Interviewer: The target is a cupin domain-containing protein from Pseudomonadota: MHKFIALGVMAMCFCTSTVHAATKVTPLLVHDLKGIPGKEGAMLRVDYAPGESDPIHRHNASVFVYVLKGAITMQVKGQAPVTLHEGQTFFEGPDDVHLLGQNASKTEPAEFLAFFVKDKLVPFIFPVH

The starting minibinder is: EMTFEELKKELAELAKEAGDDEEIKELLKFVAAMMAGFMKENGGNASPEQTKQMRKYFYRQLIAIREKIKERKAQ

In silico complex, binder last:
């Protein structure tokens, strides 16, 4: 069980943690999309600690990425990995499998904006194994 | 309507109900991460209305996860 934890430890309290593998996700704005019934928009800021990477996943959503700070490496299944620097963008569609999402640096943090267009009441992440 | 403390309690209940279902546990981790991120970055700077809307959003996410748990147990 790789994770334990969420329960007590997620108290986050404490920030002693972490650091080196923690992904922080900060919701910045969530809103219904009245012109597209059943859909919502969600704007999140994602923070990668140095050396951090995501597990393989998919979103069942359209996701627009904009790099705010540092550099990240992204790969969708079937495509070559790309490294994105500040101001650069990336797109993932609802059928894409996200093979690689990681900080391109082992020494500096990275931050990016992820804007989702997804069905309401559907989670942001679906694990793939 | 629900406070963040009540939302955290509900999250803990869902984690117990998920048992060993790894997919549901990953969903709960993501909601927990978003709640923690909001409280850390926006708890002092968010307006009362922004905070209220975010609590409603988190509540909706937990309802969706509870329904998914129910679906899995009905199989």
């Amino acid at each position: 069980m790789h994770k334990f934890i969420a329960l007590g430890v997620m108290a986050m309290c404490f920030c002693t943690s972490t650091v080196h593998a923690a992904t922080k996700v900060t919701p910045l704005l969530v809103h219904d999309l009245k012109g597209i019934p059943g859909k919502e928009g969600a704007m999140l800021r994602v923070d990668y600690a140095p050396g951090e990477s995501d597990p393989i996943h998919r979103h069942n959503a359209s996701v627009f990425v904009y790099v705010l700070k540092g550099a990240i490496t992204m790969q969708v299944k079937g495509q070559a990995p790309v490294t994105l620097h500040e101001g650069q963008t990336f797109f993932e569609g609802p059928d894409d499998v996200h093979l690689l999402g990681q900080n391109a640096s082992k020494t500096e943090p990275a931050e990016f904006l992820a804007f989702f267009v997804k069905d309401k009441l559907v989670p942001f992440i679906f694990p793939v194994h | 309507e629900m406070t963040f403390e009540e939302l955290k309690k509900e999250l803990a209940e869902l984690a117990k109900e998920a048992g060993d279902d790894e997919e549901i546990k990953e969903l709960l981790k993501f909601v927990a991460a978003m709640m923690a991120g909001f409280m850390k970055e926006n708890g002092g700077n968010a307006s009362p209305e922004q905070t209220k809307q975010m609590r409603k959003y988190f509540y909706r996410q937990l309802i969706a996860i509870r329904e998914k748990i129910k679906e899995r147990k009905a199989q």

All structures and binding effects here are computed rather than measured, and may be mistaken.

Is binding up, down or flat after E23R+F30Y+F38V+A64P?

Designer: Down, by prediction, so the start remains the baseline. Binder Phe30 lies against target Val25, Leu44, Phe124 and Ile125, but the variant cannot be placed reliably. A hydroxyl in that greasy patch could hurt, as could a proline in helix 3.

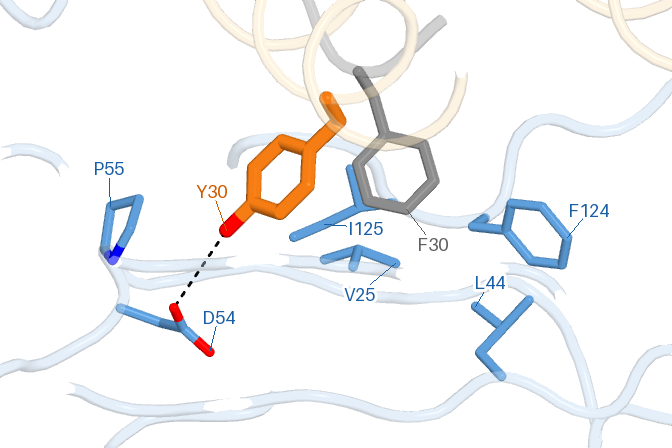
F30Y near target Val25, Leu44, Phe124 and Ile125, with the old side chain gray, the new orange and the target blue. Each close-up shows one of several predicted models, with close polar atoms joined by dashes; a bond that most other predictions lack is treated as absent in the text.

Interviewer: What consequence does E67K have for binding?

Designer: Essentially none is predicted, and the swap is not kept. The pose shifts, but neither side chain holds a contact with the target.

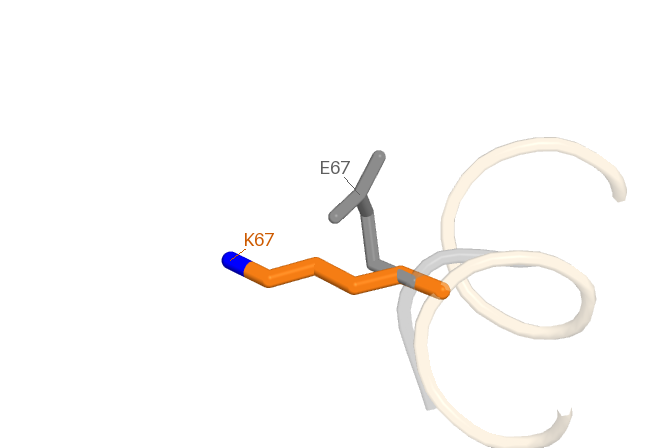
E67K, with no target residue close enough to draw.

Interviewer: How does E23L+F30A+A36K+K68I change affinity?

Designer: It probably lowers it, in the prediction. No dependable pose emerges. Removing the binder's Phe30 ring plausibly leaves a hydrophobic gap, though the other swaps may contribute.

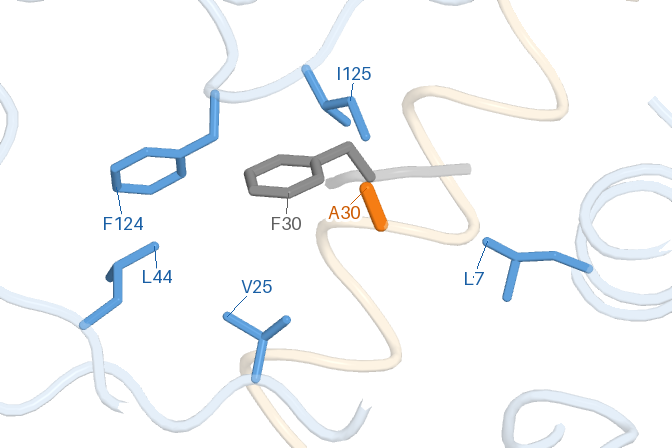
F30A near target Val25, Leu44, Phe124 and Ile125.

Interviewer: How does E23L+K25R+A36I+R60I alter the interaction?

Designer: The predicted interaction is diminished. Binder Glu23 rests on target Pro127, while binder Ala36 and Arg60 only graze the target and Lys25 has no lasting contact. The new pose is uncertain, leaving the cause open.

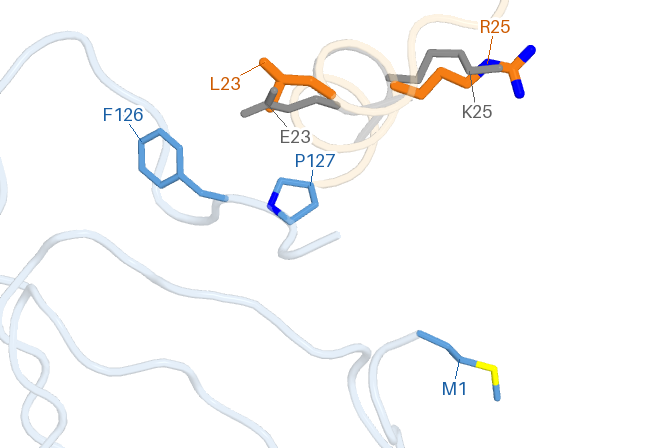
E23L+K25R, with target Met1, Phe126 and Pro127.

Interviewer: Which way does affinity move with G37N?

Designer: Upward, as computed, making this the baseline. Binder Gly37 hardly reaches the target, whereas asparagine lies against target Lys24 and Thr26 and hydrogen-bonds to the Val25 backbone. An amide suits a strand with backbone groups available for pairing. The pose also shifts, and binder Gln61 gains a hydrogen bond to the target's Lys120 backbone.

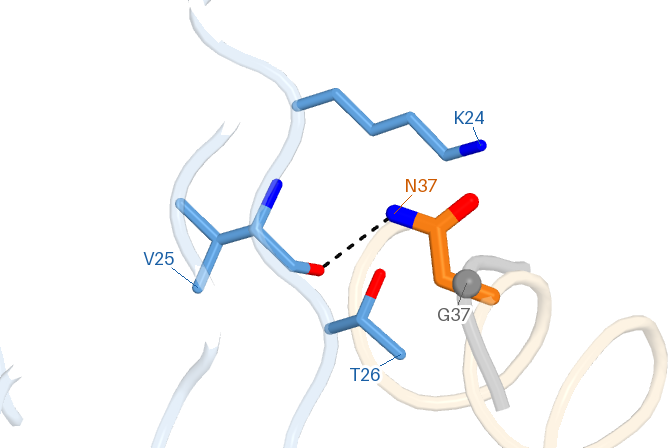
G37N beside target Lys24, Val25 and Thr26.

Interviewer: Up, down or flat after Q53T?

Designer: Predicted binding is down. Both side chains merely brush target Val30, so the local contact doesn't explain it. Elsewhere, binder Met54 loses target Leu29, and binder Arg60 and Gln61 lose target Lys120. Perhaps threonine, a poorer helix former, disturbs helix 3.

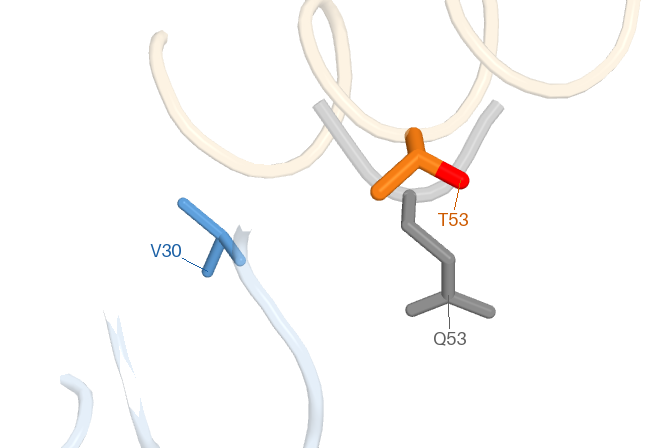
Q53T beside target Val30.

Interviewer: What does R60K do to binding?

Designer: It becomes far weaker in the prediction. Binder Arg60 forms a salt bridge with target Glu40 and lies along target Lys120 and Leu121. With lysine, no trustworthy pose appears. Charge alone seems insufficient, and arginine's reach and broad, flat tip may matter.

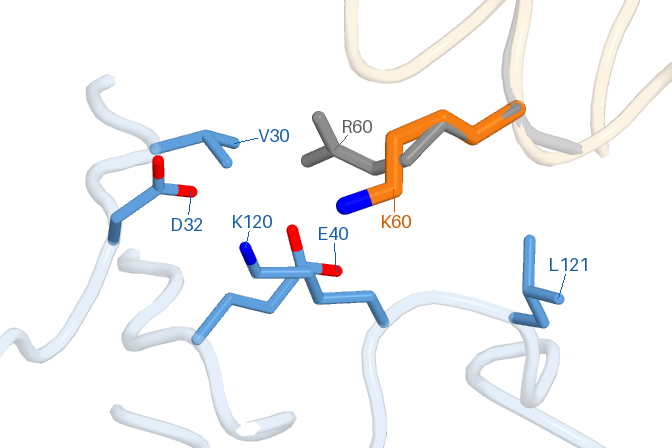
R60K laid onto the earlier pose, near target Asp32, Glu40, Lys120 and Leu121.

Interviewer: How does F30V+M34Y+N37S+E41Q change affinity?

Designer: It is expected to lower it. In a shifted pose, binder positions 30 and 34 both leave target Phe124. Binder Ser37 lacks asparagine's backbone hydrogen bond, and Gln41 gives up salt bridges to target Lys24 and Arg45. Any of these losses could matter.

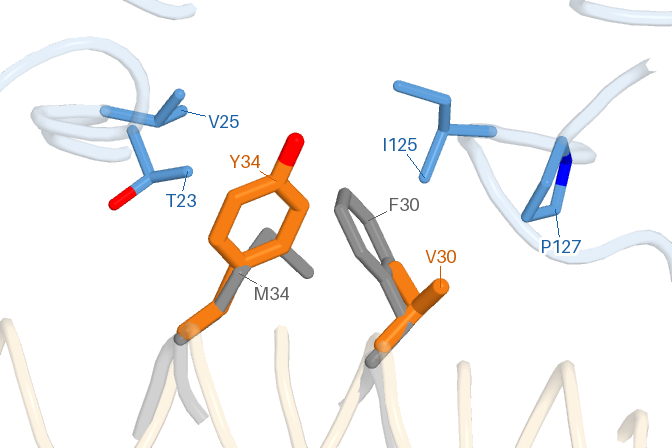
M34Y+F30V, with the old binder laid onto the new pose, near target Thr23, Val25, Ile125 and Pro127.

Interviewer: Tell me how E23Y+F38Y+E41K+Q61G alters the interaction.

Designer: The modelled interaction is diminished. Both tyrosines keep the existing contacts with target prolines. Binder Lys41 finds target Asp47, but loses the earlier salt bridges and sits near the target's positive Arg45. Binder Gly61 loses the backbone hydrogen bond and may loosen its helix.

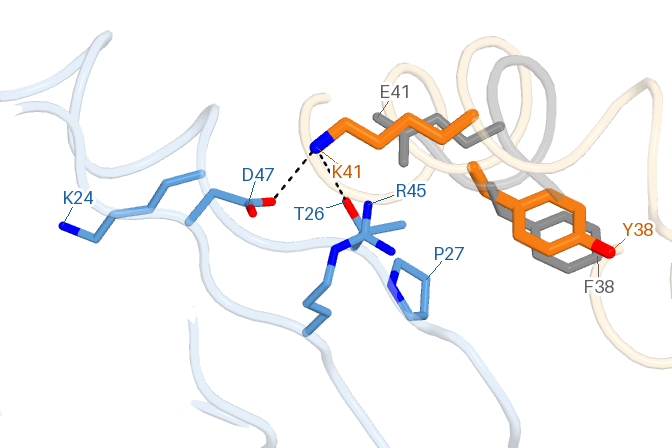
E41K+F38Y near target Lys24, Thr26, Pro27, Arg45 and Asp47.

Interviewer: Where does affinity move with E41D?

Designer: Predicted affinity stays about put, and the baseline stands. Aspartate loses contact with target Thr26 but still pairs with target Lys24 and Arg45, suggesting that charge matters more than length here.

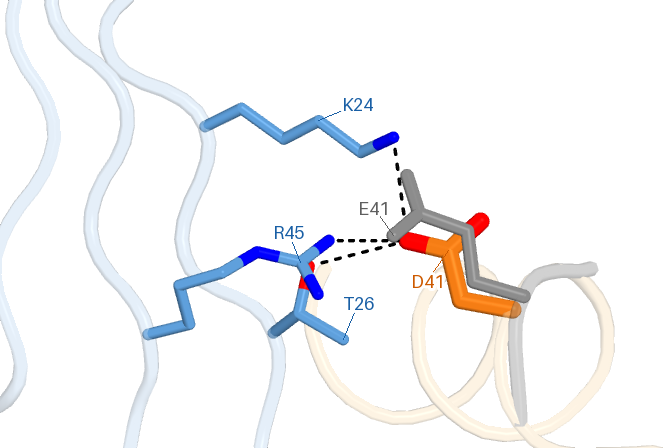
E41D near target Lys24, Thr26 and Arg45.

Interviewer: Is binding up, down or flat after Q61I?

Designer: Down, as modelled. Isoleucine's side chain cannot replace glutamine's hydrogen bond to the target's Lys120 backbone, and it finds no stable contact. The pose shifts, and binder Ala64 leaves target Leu121. This loop seems to favor a polar partner at binder position 61.

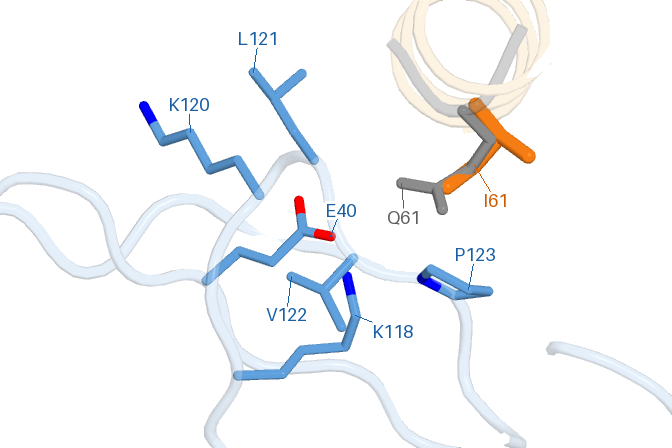
Q61I near target Lys120, Leu121, Val122 and Pro123.

Interviewer: What consequence does N42E+Y57F+E67K+K68Y have?

Designer: Predicted binding becomes stronger, and all four swaps join the baseline. Where asparagine only skims the surface, binder Glu42 meets target Leu28 and forms a salt bridge with target Arg45. Binder Phe57 keeps tyrosine's contacts with target Val30, Glu40 and Phe124, while binder Lys67 and Tyr68 make no steady ones. Binder Gln61 moves its hydrogen bond from target Lys120 to the Val122 backbone. The added salt bridge may help, but its effect isn't isolated.

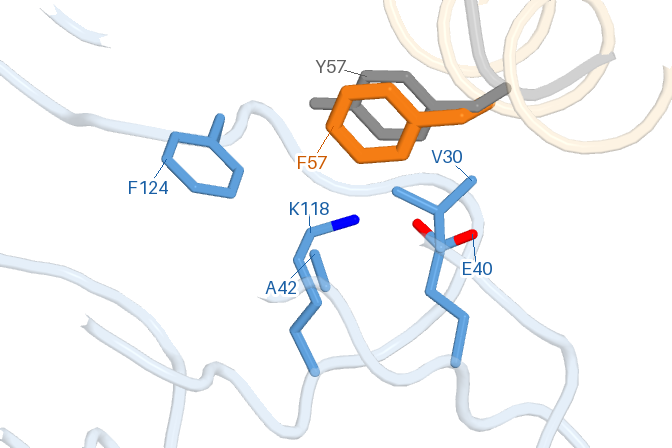
Y57F near target Val30, Glu40 and Phe124.

Interviewer: How does K40R change affinity?

Designer: It probably leaves it unchanged, by prediction, and is not adopted. The old lysine has no regular partner, and arginine only brings a positive charge near target Lys24.

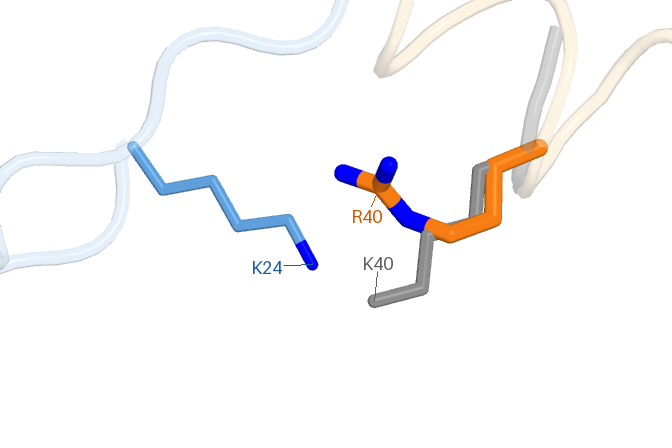
K40R near target Lys24.

Interviewer: How does F38L+F58Y+Q61E+A64D alter the interaction?

Designer: The computed interaction is greatly diminished, with a different pose. Binder Leu38 loses target Pro27, although binder Tyr58 and Glu61 hydrogen-bond to the target backbone. Binder Asp64 puts a charge against target Leu121, Val122 and Pro123. Stripping water from acids beside this nonpolar loop may cost more than those bonds repay.

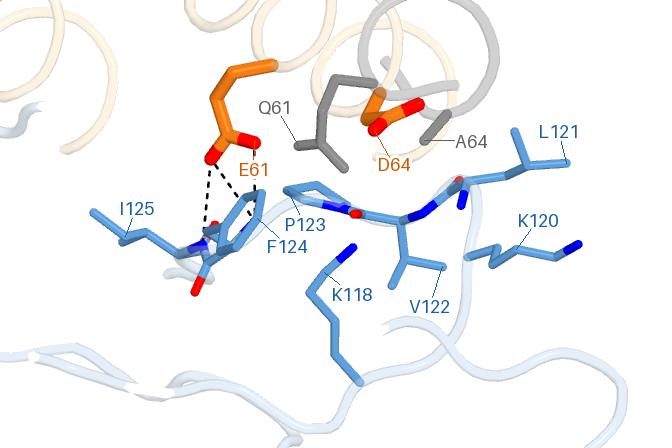
Q61E+A64D near target Leu121, Val122, Pro123, Phe124 and Ile125.

Interviewer: Which direction does affinity take with L27M+K40R+E41D+Y59Q?

Designer: Upward in the prediction, so all four enter the baseline. Binder Leu27 touches target Ile125, whereas the longer, flexible methionine reaches target Pro123, Phe126 and Pro127. Binder Asp41 keeps the bridge to target Lys24, and binder position 59 stays out of contact. K40R and E41D each change little alone, which points toward methionine without proving it.

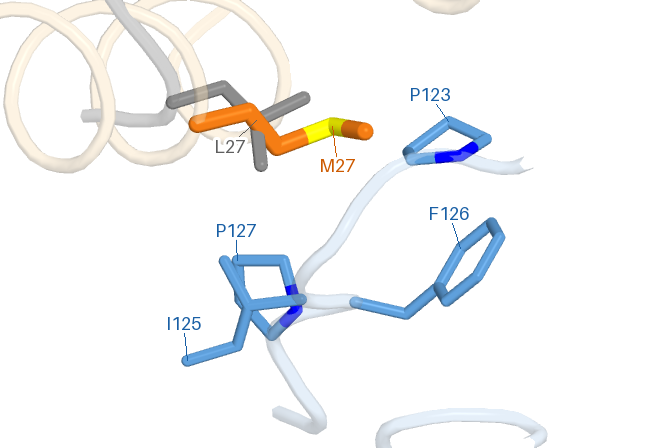
L27M near target Pro123, Ile125, Phe126 and Pro127.

Interviewer: Up, down or flat after N37R+Q61I+A64L+I65M?

Designer: Sharply down, as predicted. In a different pose, binder Arg37 trades the hydrogen bond to target Val25 for one to target Ala22 and a salt bridge with target Glu52. Binder Ile61 loses the bonds to target Val122 and Phe124, and binder Leu64 retains only target Leu121. Losing those backbone anchors is a plausible cause.

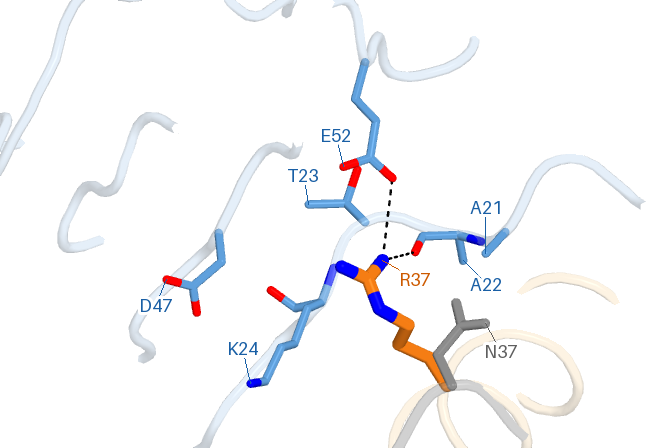
N37R, with the old binder laid onto the new pose, near target Ala22, Lys24 and Glu52.

Interviewer: What consequence does K56E have for binding?

Designer: Little or none is predicted, so the baseline stays. Binder Lys56 only flanks target Asp32 loosely, and glutamate holds no contact, so there seems little to lose.

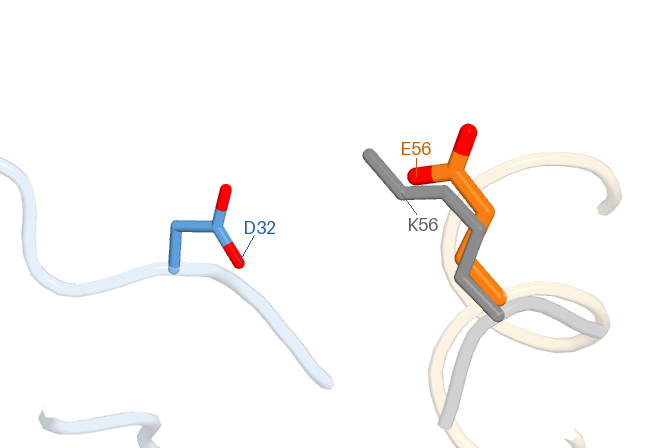
K56E near target Asp32.

Interviewer: Which design is best overall?

Designer: The one carrying L27M+G37N+K40R+E41D+N42E+Y57F+Y59Q+E67K+K68Y, predicted to bind far better than the start: EMTFEELKKELAELAKEAGDDEEIKEMLKFVAAMMANFMRDEGGNASPEQTKQMRKFFQRQLIAIRKYIKERKAQ

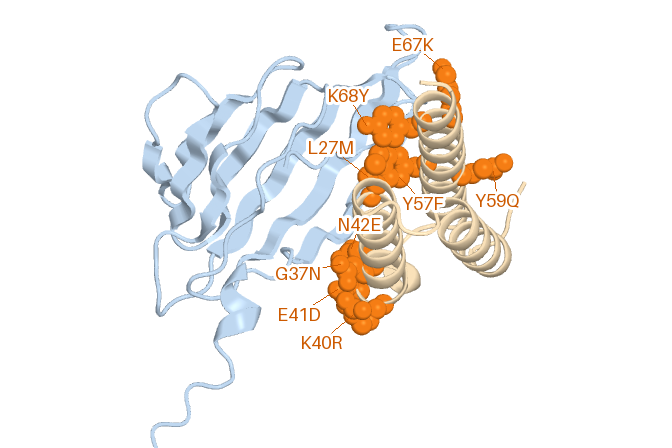
The final complex, with the target pale blue, the binder pale orange and side chains that differ from the start as orange spheres.

Interviewer: What does this target want from a binder?

Designer: The predictions favor a hydrophobic face, with binder Met27, Phe30, Met34, Phe38, Met54 and Phe57 covering the target's Val25 to Val30 strand and Pro123 to Pro127 loop. Around it, they favor binder Asn37 and Gln61 for backbone hydrogen bonds and Arg60 opposite target Glu40, each supported by a single swap. With less direct evidence, they favor acids at binder positions 41 and 42 facing target Lys24 and Arg45, and a small nonpolar residue at binder position 64.

They disfavor Thr53, Lys60 and Ile61 in the binder. Shrinking its Phe30 or Phe38, or putting proline, charge or bulk at position 64, also looks unfavorable, though those swaps appear only alongside others.